Scientist: A phenylalanine on one of the target's helices meets an isoleucine of our 66-residue minibinder. The target is succinyl-CoA:3-ketoacid-coenzyme A transferase subunit alpha, from Actinomycetes.

Target sequence: MGENKEFARQFLAGELEVELTPQGTLAERLRAGGMGIPAFYTPAGVGTQVADGGLPWRYDASGGVAVVSPAKETREFDGVTYVLERGIRTDFALVHAWQGDRHGNLMYRHAAANFNPECASAGRITIAEVEHLVEPGEIDPATVHTPGVFVHRVVHVPNPAKKIERETVRQ

Starting binder, our initial baseline: SELERFFAKLRELKRKHGLNASLKGSLIQVIISKDISMEDYKEVVEYLTKFKRRFPGFKIRILYGI

Computed backbone of the complex, before any changes:
């Protein structure tokens, strides 16, 4: 079932390129980019097309494979094979948070399975949209999810206006 | 402007589906977790395809977690 869903998603993307990456690896690539680490070795993907290449990234109109993933460098450490992954560093990153202050400290609600903290660190210039703009000192520093050093601009985007626009567009 | 309206829609999709967007040079990277539904994925793809066609100077790549 998972294989069919992944094929369908890639096929539906059409002319768009879809890079497939193990979810944990994707998070680590973003963290590495944010820390200035250009590359790292991980055992994730060894023995699969993630490492060996040939994963379809784009299909053509006829249903054939137009673009495949490249093979990645591997190396052995202490008898264990690892894949070399590149950090993801970006010029601009756009993230969304539940709360933030003008210093860029962010708190996320329901932080499961999204990449906002990792994307925030990976951007050279990170812009955060926050549902609730609070005063400095209202967020306990020990509980901050994304420290303000990673965030360059905070934009207040109240939830009620978003709900109204979506309802009008979707209904 | 037209470009601003497109970015406003991208922001809406970002909030709705928990995806992220970033820019490197002329490459727009859209980061999507495996938890997205097929219906929501179709919506994102439709929008990004329209964006690419309207602003052909950008390259778009979806980074999809598996």
């Amino acid at each position: 079932m998972g294989e069919n869903k992944e094929f369908a998603r890639q096929f539906l993307a059409g002319e768009l390129e879809v890079e497939l990456t193990p979810q944990g690896t994707l998070a680590e690539r973003l963290r590495a980019g944010g820390m200035g680490i250009p590359a790292f070795y991980t055992p994730a993907g060894v023995g699969t097309q993630v490492a060996d290449g040939g994963l379809p990234w784009r299909y053509d109109a006829s249903g054939g494979v137009a673009v495949v993933s490249p093979a990645k460098e591997t190396r052995e450490f202490d008898g264990v094979t690892y894949v070399l992954e590149r950090g993801i560093r970006t010029d601009f990153a756009l993230v969304h948070a539940w709360q933030g202050d003008r210093h860029g400290n962010l708190m996320y609600r329901h932080a499961a399975a999204n990449f906002n903290p990792e994307c925030a660190s990976a951007g050279r210039i990170t812009i955060a949209e926050v549902e609730h703009l609070v005063e400095p000192g209202e967020i306990d520093p020990a509980t901050v999810h994304t420290p303000g050093v990673f965030v360059h601009r905070v934009v207040h985007v109240p939830n009620p206006a978003k709900k109204i626009e979506r309802e009008t567009v979707r209904q | 402007s037209e470009l601003e309206r497109f970015f406003a829609k991208l922001r809406e999709l970002k909030r709705k589906h928990g995806l992220n967007a970033s820019l490197k040079g002329s490459l727009i990277q859209v980061i999507i977790s495996k938890d997205i539904s097929m219906e929501d994925y179709k919506e994102v793809v439709e929008y990004l395809t329209k964006f690419k066609r309207r602003f052909p100077g950008f390259k778009i790549r979806i980074l999809y977690g598996i």

Colleague: All structures and binding effects here are computed, not measured.

Scientist: Would one expect the double mutant I62H and L63H to bind less well than the baseline?

Colleague: No, comparable binding is expected. In the binder's third strand, His62 keeps the backbone hydrogen bonds to target Glu17 and Glu19 and adds contact with Leu12 and Leu16. Binder His63 meets target Glu19 and Leu26, as leucine does. The preserved strand pairing may explain the tie, and ties are not carried forward.

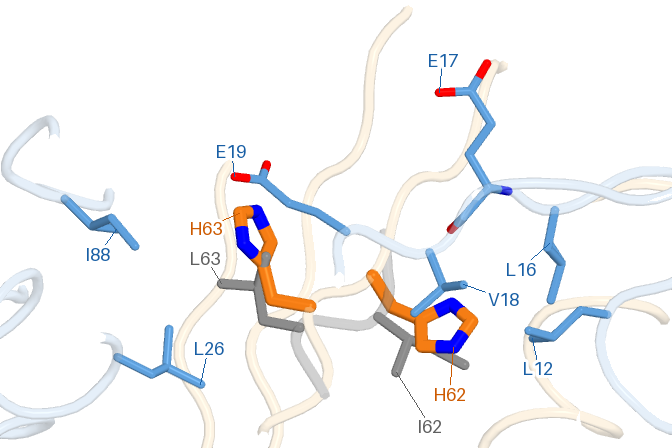
I62H and L63H near target Leu12, Leu16, Glu17, Val18, Glu19 and Leu26, with old side chains gray, new ones orange and target residues blue. In every panel, a dashed line is a polar contact in that particular model; some don't hold up in repeat predictions, and the text doesn't count them.

Scientist: How would you tag I62M: better, worse or tie?

Colleague: A predicted tie. Methionine keeps the pairing and the contact with target Val18 while also reaching Leu16, apparently to no advantage.

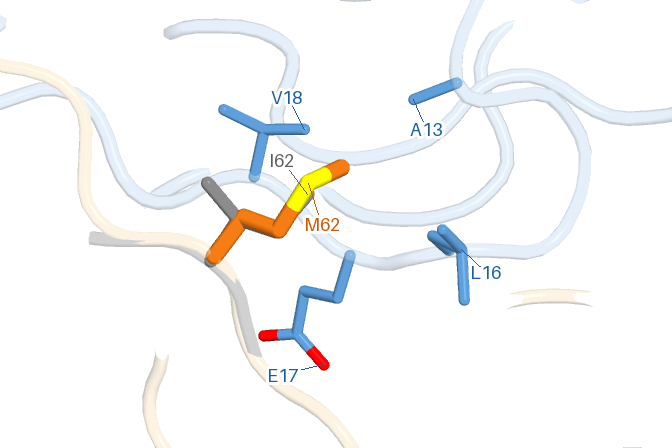
I62M with target Ala13, Leu16, Glu17 and Val18.

Scientist: Is binding worse or better with R61Y?

Colleague: Neither, as modelled. Arg61, in the binder's third strand, forms salt bridges with target Glu17 and Glu19. Tyrosine lies against both and hydrogen-bonds to Glu19, which may compensate for the lost charge, though the binder also shifts position.

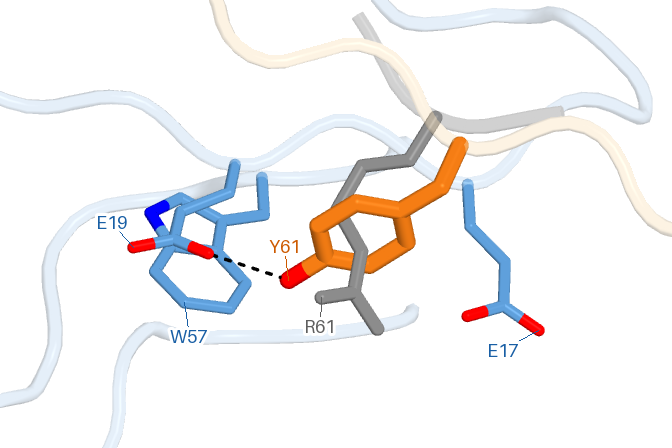
R61Y with target Glu17, Glu19 and Trp57.

Scientist: Does I62V help, hurt or stay neutral?

Colleague: It is predicted to be neutral. The shorter valine loses contact with target Val18 but retains the backbone bonds. This suggests that binder position 62 contributes mainly through its backbone.

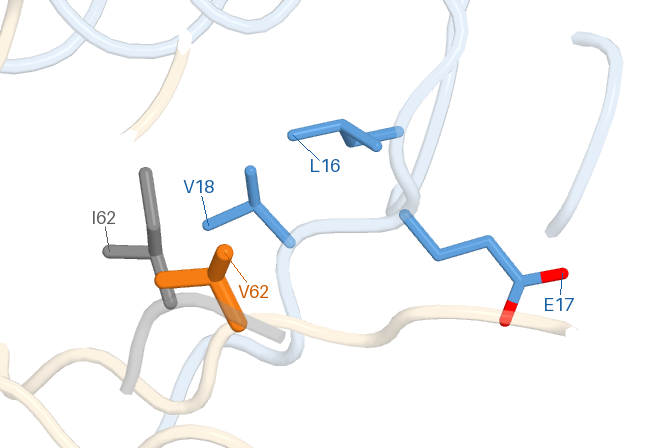
I62V with target Leu16, Glu17 and Val18.

Scientist: Does R15T make the binder stickier?

Colleague: No, about equally sticky in the prediction. From the binder's first helix, arginine only grazes target Val157 and threonine only grazes Ala161, so little seems to be at stake.

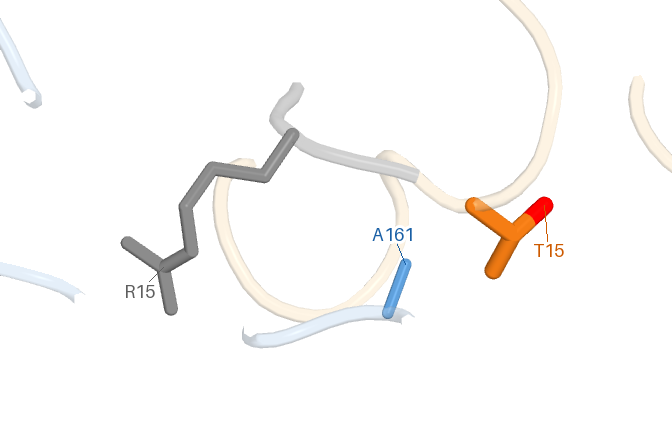
R15T with target Ala161, the old binder overlaid on the new pose.

Scientist: How does I32E alter the interaction?

Colleague: The computed interaction is diminished, so the baseline stays. Ile32, in the binder's second strand, has no lasting target contact. Glutamate brushes target Leu26 and Phe115, and the binder shifts, losing contacts with target Arg9. A charge may be costly in such nonpolar surroundings.

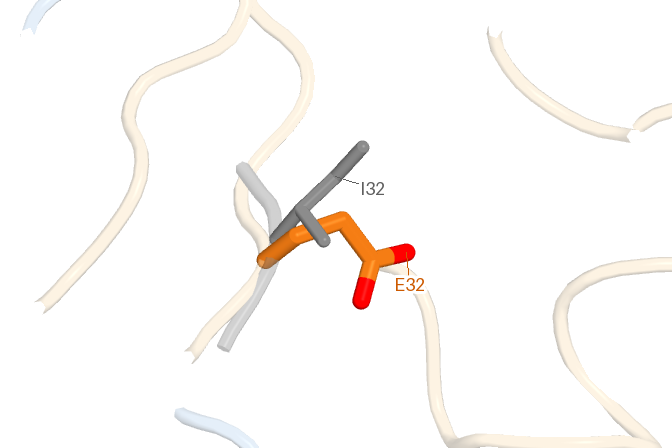
I32E, with no target residue close enough to draw.

Scientist: Is Y64K predicted to bind less well than the baseline?

Colleague: No, better binding is predicted, and this becomes the baseline. In the binder's third strand, tyrosine rests against target Arg9 and hydrogen-bonds to it. Lysine bonds to target Asn4 instead, keeping the Leu20 contact and the backbone pairing with Glu19 and Thr21. Binder Met38 moves from target Arg9 and Leu12 to Glu3 and Phe7, and binder Ser33 gains a hydrogen bond to target Gln23. Replacing the ring with a flexible chain may let this region settle better.

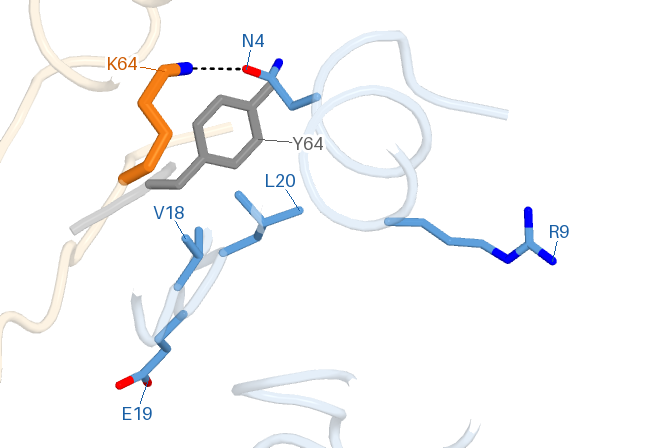
Y64K with target Asn4, Arg9, Val18, Glu19 and Leu20.

Scientist: Better, worse or tie for G18N together with K34I?

Colleague: Worse, by prediction. Both sit in binder loops. Gly18 makes backbone hydrogen bonds to target Asn114 and Asn116; asparagine engages Ala111, Ala112 and Asn114 but loses Asn116. Binder Ile34 preserves lysine's contacts with target Gln23. The contacts point toward position 18, but this pair cannot separate the effects.

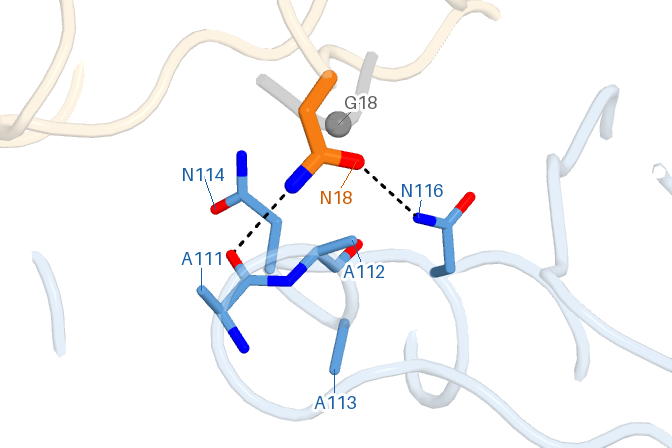
G18N with target Ala111, Ala112, Asn114 and Asn116, the old binder overlaid on the new pose.

Scientist: Is binding worse or better with G18L alone?

Colleague: It is modelled as worse. Leucine loses glycine's hydrogen bonds and finds no stable partner, while binder Lys14 loses its salt bridge to target Glu129. Glycine may permit a loop shape that both replacements disfavor. The baseline keeps it.

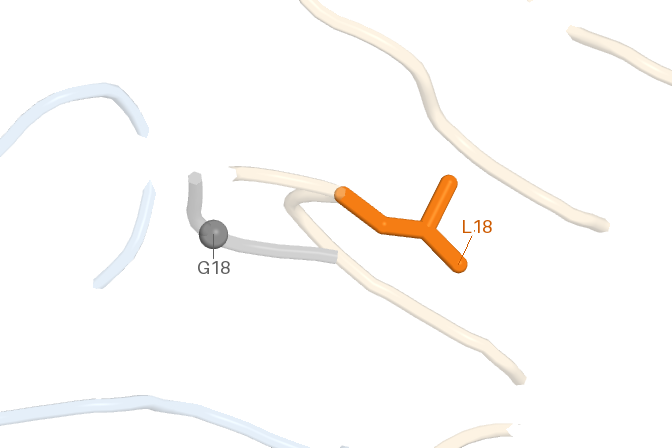
G18L, the old binder overlaid on the new pose, with no target residue close enough to draw.

Scientist: How do you rate R61N: helpful, harmful or neutral?

Colleague: Harmful to predicted binding, so it is dropped. In this baseline, binder Arg61 forms a salt bridge with target Glu17 and leans on Trp57. Asparagine holds neither. Since tyrosine is tolerated in the starting design, reach may matter more than charge.

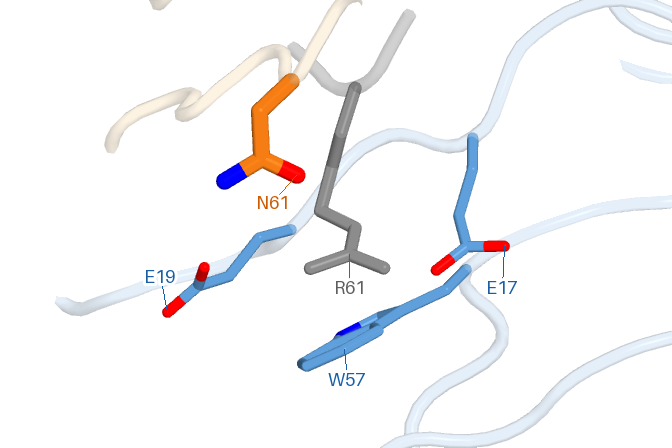
R61N with target Glu17, Glu19 and Trp57.

Scientist: Is the K14S mutant stickier?

Colleague: Yes, it is predicted to be stickier, and K14S joins Y64K in the baseline. In the binder's first helix, lysine contacts target Leu94 and Val95 and pairs with Glu129. Serine sits against target His96 instead. Binder Arg15 takes over the Glu129 salt bridge and meets target Val157, while binder Asn20 hydrogen-bonds to the backbone of target Leu94. The small side chain plausibly gives its neighbors room.

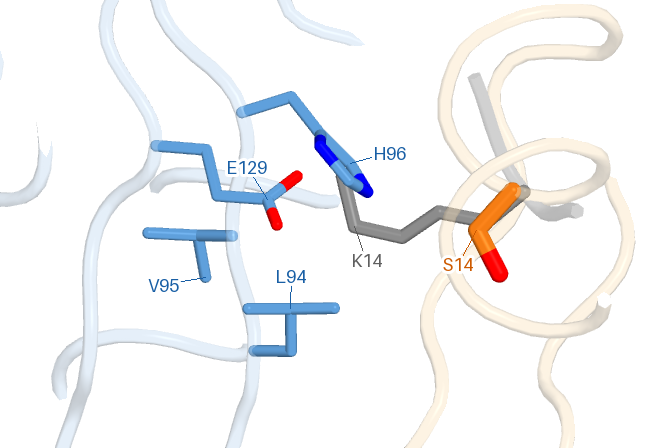
K14S with target Leu94, Val95, His96 and Glu129.

Scientist: What does G65A do to the interaction?

Colleague: It leaves the computed interaction essentially unaltered. This glycine in the binder's third strand only skims target Thr21, Gln23 and Leu26. Alanine's methyl presses against target Gln23 and Phe115, but binder Ser33 and Lys34 let go of Gln23, so gains and losses may cancel.

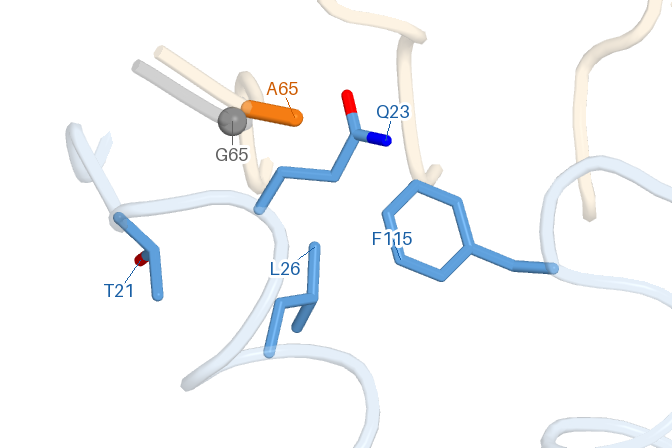
G65A with target Thr21, Gln23, Leu26 and Phe115.

Scientist: Should we expect I32M to bind less well than the baseline?

Colleague: No, similar binding is expected. Isoleucine now lightly touches target Phe115, and methionine lightly touches Leu26 too. Its tolerance supports the idea that glutamate's difficulty here is its charge.

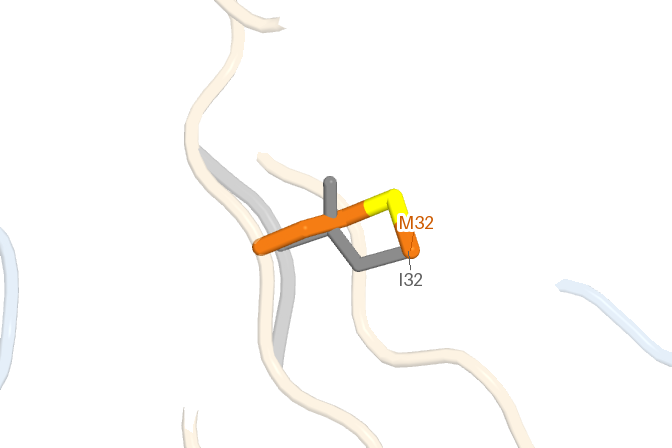
I32M, with no target residue close enough to draw.

Scientist: Which tag fits L23V: better, worse or tie?

Colleague: Tie, as modelled. In the binder's first strand, valine gives up leucine's side-chain contact with target Phe92 but keeps the backbone bonds to Asp91 and Phe92, which seem to matter more.

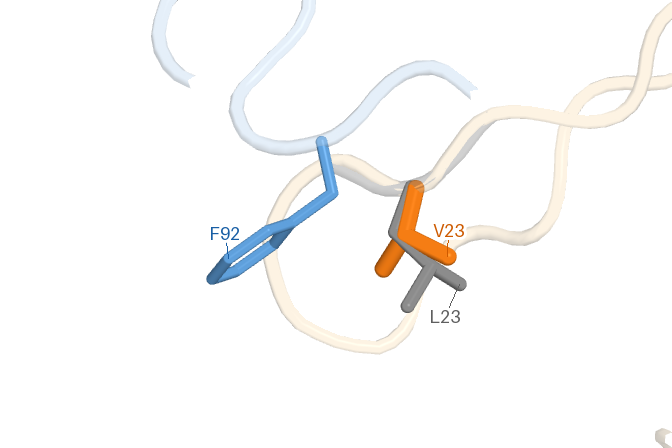
L23V with target Phe92.

Scientist: Is binding worse or better with K52R?

Colleague: Neither; predicted binding is about unchanged. Lysine, in the binder's second helix, scarcely reaches target Glu15 and Leu16, and arginine makes no persistent contact. The position looks peripheral.

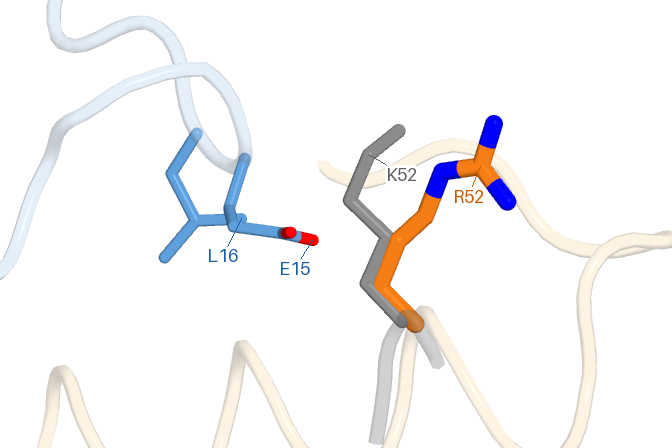
K52R with target Glu15 and Leu16.

Scientist: Does A21I with S22L help, hurt or stay neutral?

Colleague: The pair is predicted to help, and both enter the baseline. In the binder's first strand, Ile21 keeps alanine's backbone bond to target Leu94 and adds side-chain contact with it. Binder Leu22 keeps serine's contacts with target Thr90 and Ala93 and extends to Cys119. Nearby, binder Ser14 and Leu19 gain hydrogen bonds to target His96, although binder Gly25 loses its bond to target Asp91. Burying more nonpolar surface is a likely explanation, but neither mutation can be credited alone.

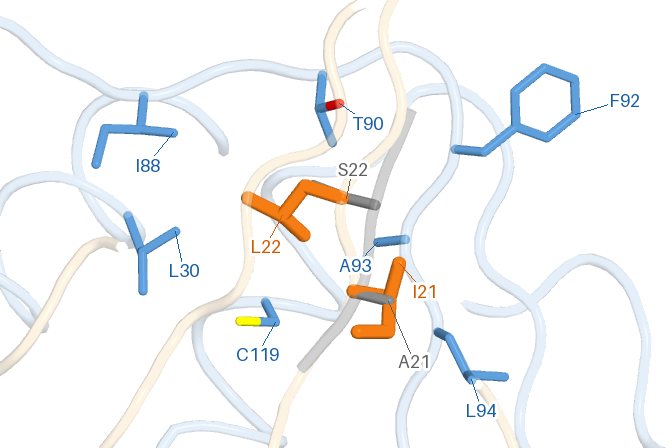
A21I and S22L with target Thr90, Phe92, Ala93, Leu94 and Cys119.

Scientist: Which design is best overall?

Colleague: The one carrying K14S, A21I, S22L and Y64K. Its predicted binding is far better than the start's, and its interface is modelled with confidence.

Its sequence: SELERFFAKLRELSRKHGLNILLKGSLIQVIISKDISMEDYKEVVEYLTKFKRRFPGFKIRILKGI

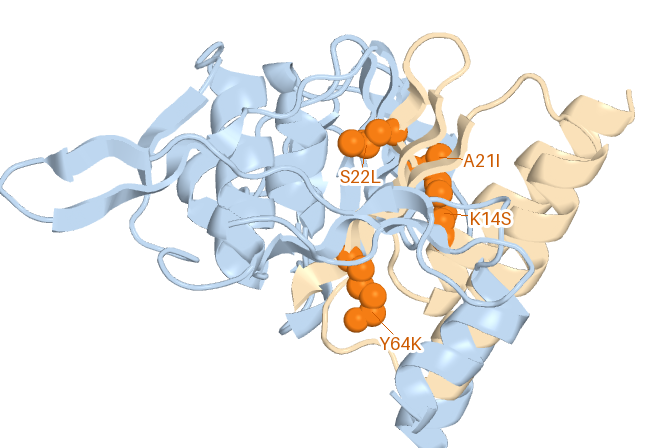
The final complex, with the target pale blue, the binder pale orange and side chains that differ from the start as orange spheres.

Scientist: So what does this target want from a binder?

Colleague: The predictions favor backbone pairing along two stretches: binder positions 21 and 23 with target Asp91, Phe92 and Leu94, and binder positions 62, 64 and 66 with target Glu17 through Gln23. Binder Ile31 covers target Leu26 and Phe115, while the binder's second helix lies over target Phe7, Phe11, Leu12 and Leu16.

For the binder's side chains, they favor larger hydrophobic residues at 21 and 22 together, a small serine at 14 beside Arg15, lysine over tyrosine at 64, and something long enough at 61 to reach target Glu17. Binder positions 23 and 62 tolerate the replacements tried, all of which preserve the pairing. The predictions argue against a negative charge at 32, a short side chain at 61, and replacing the loop glycine at 18.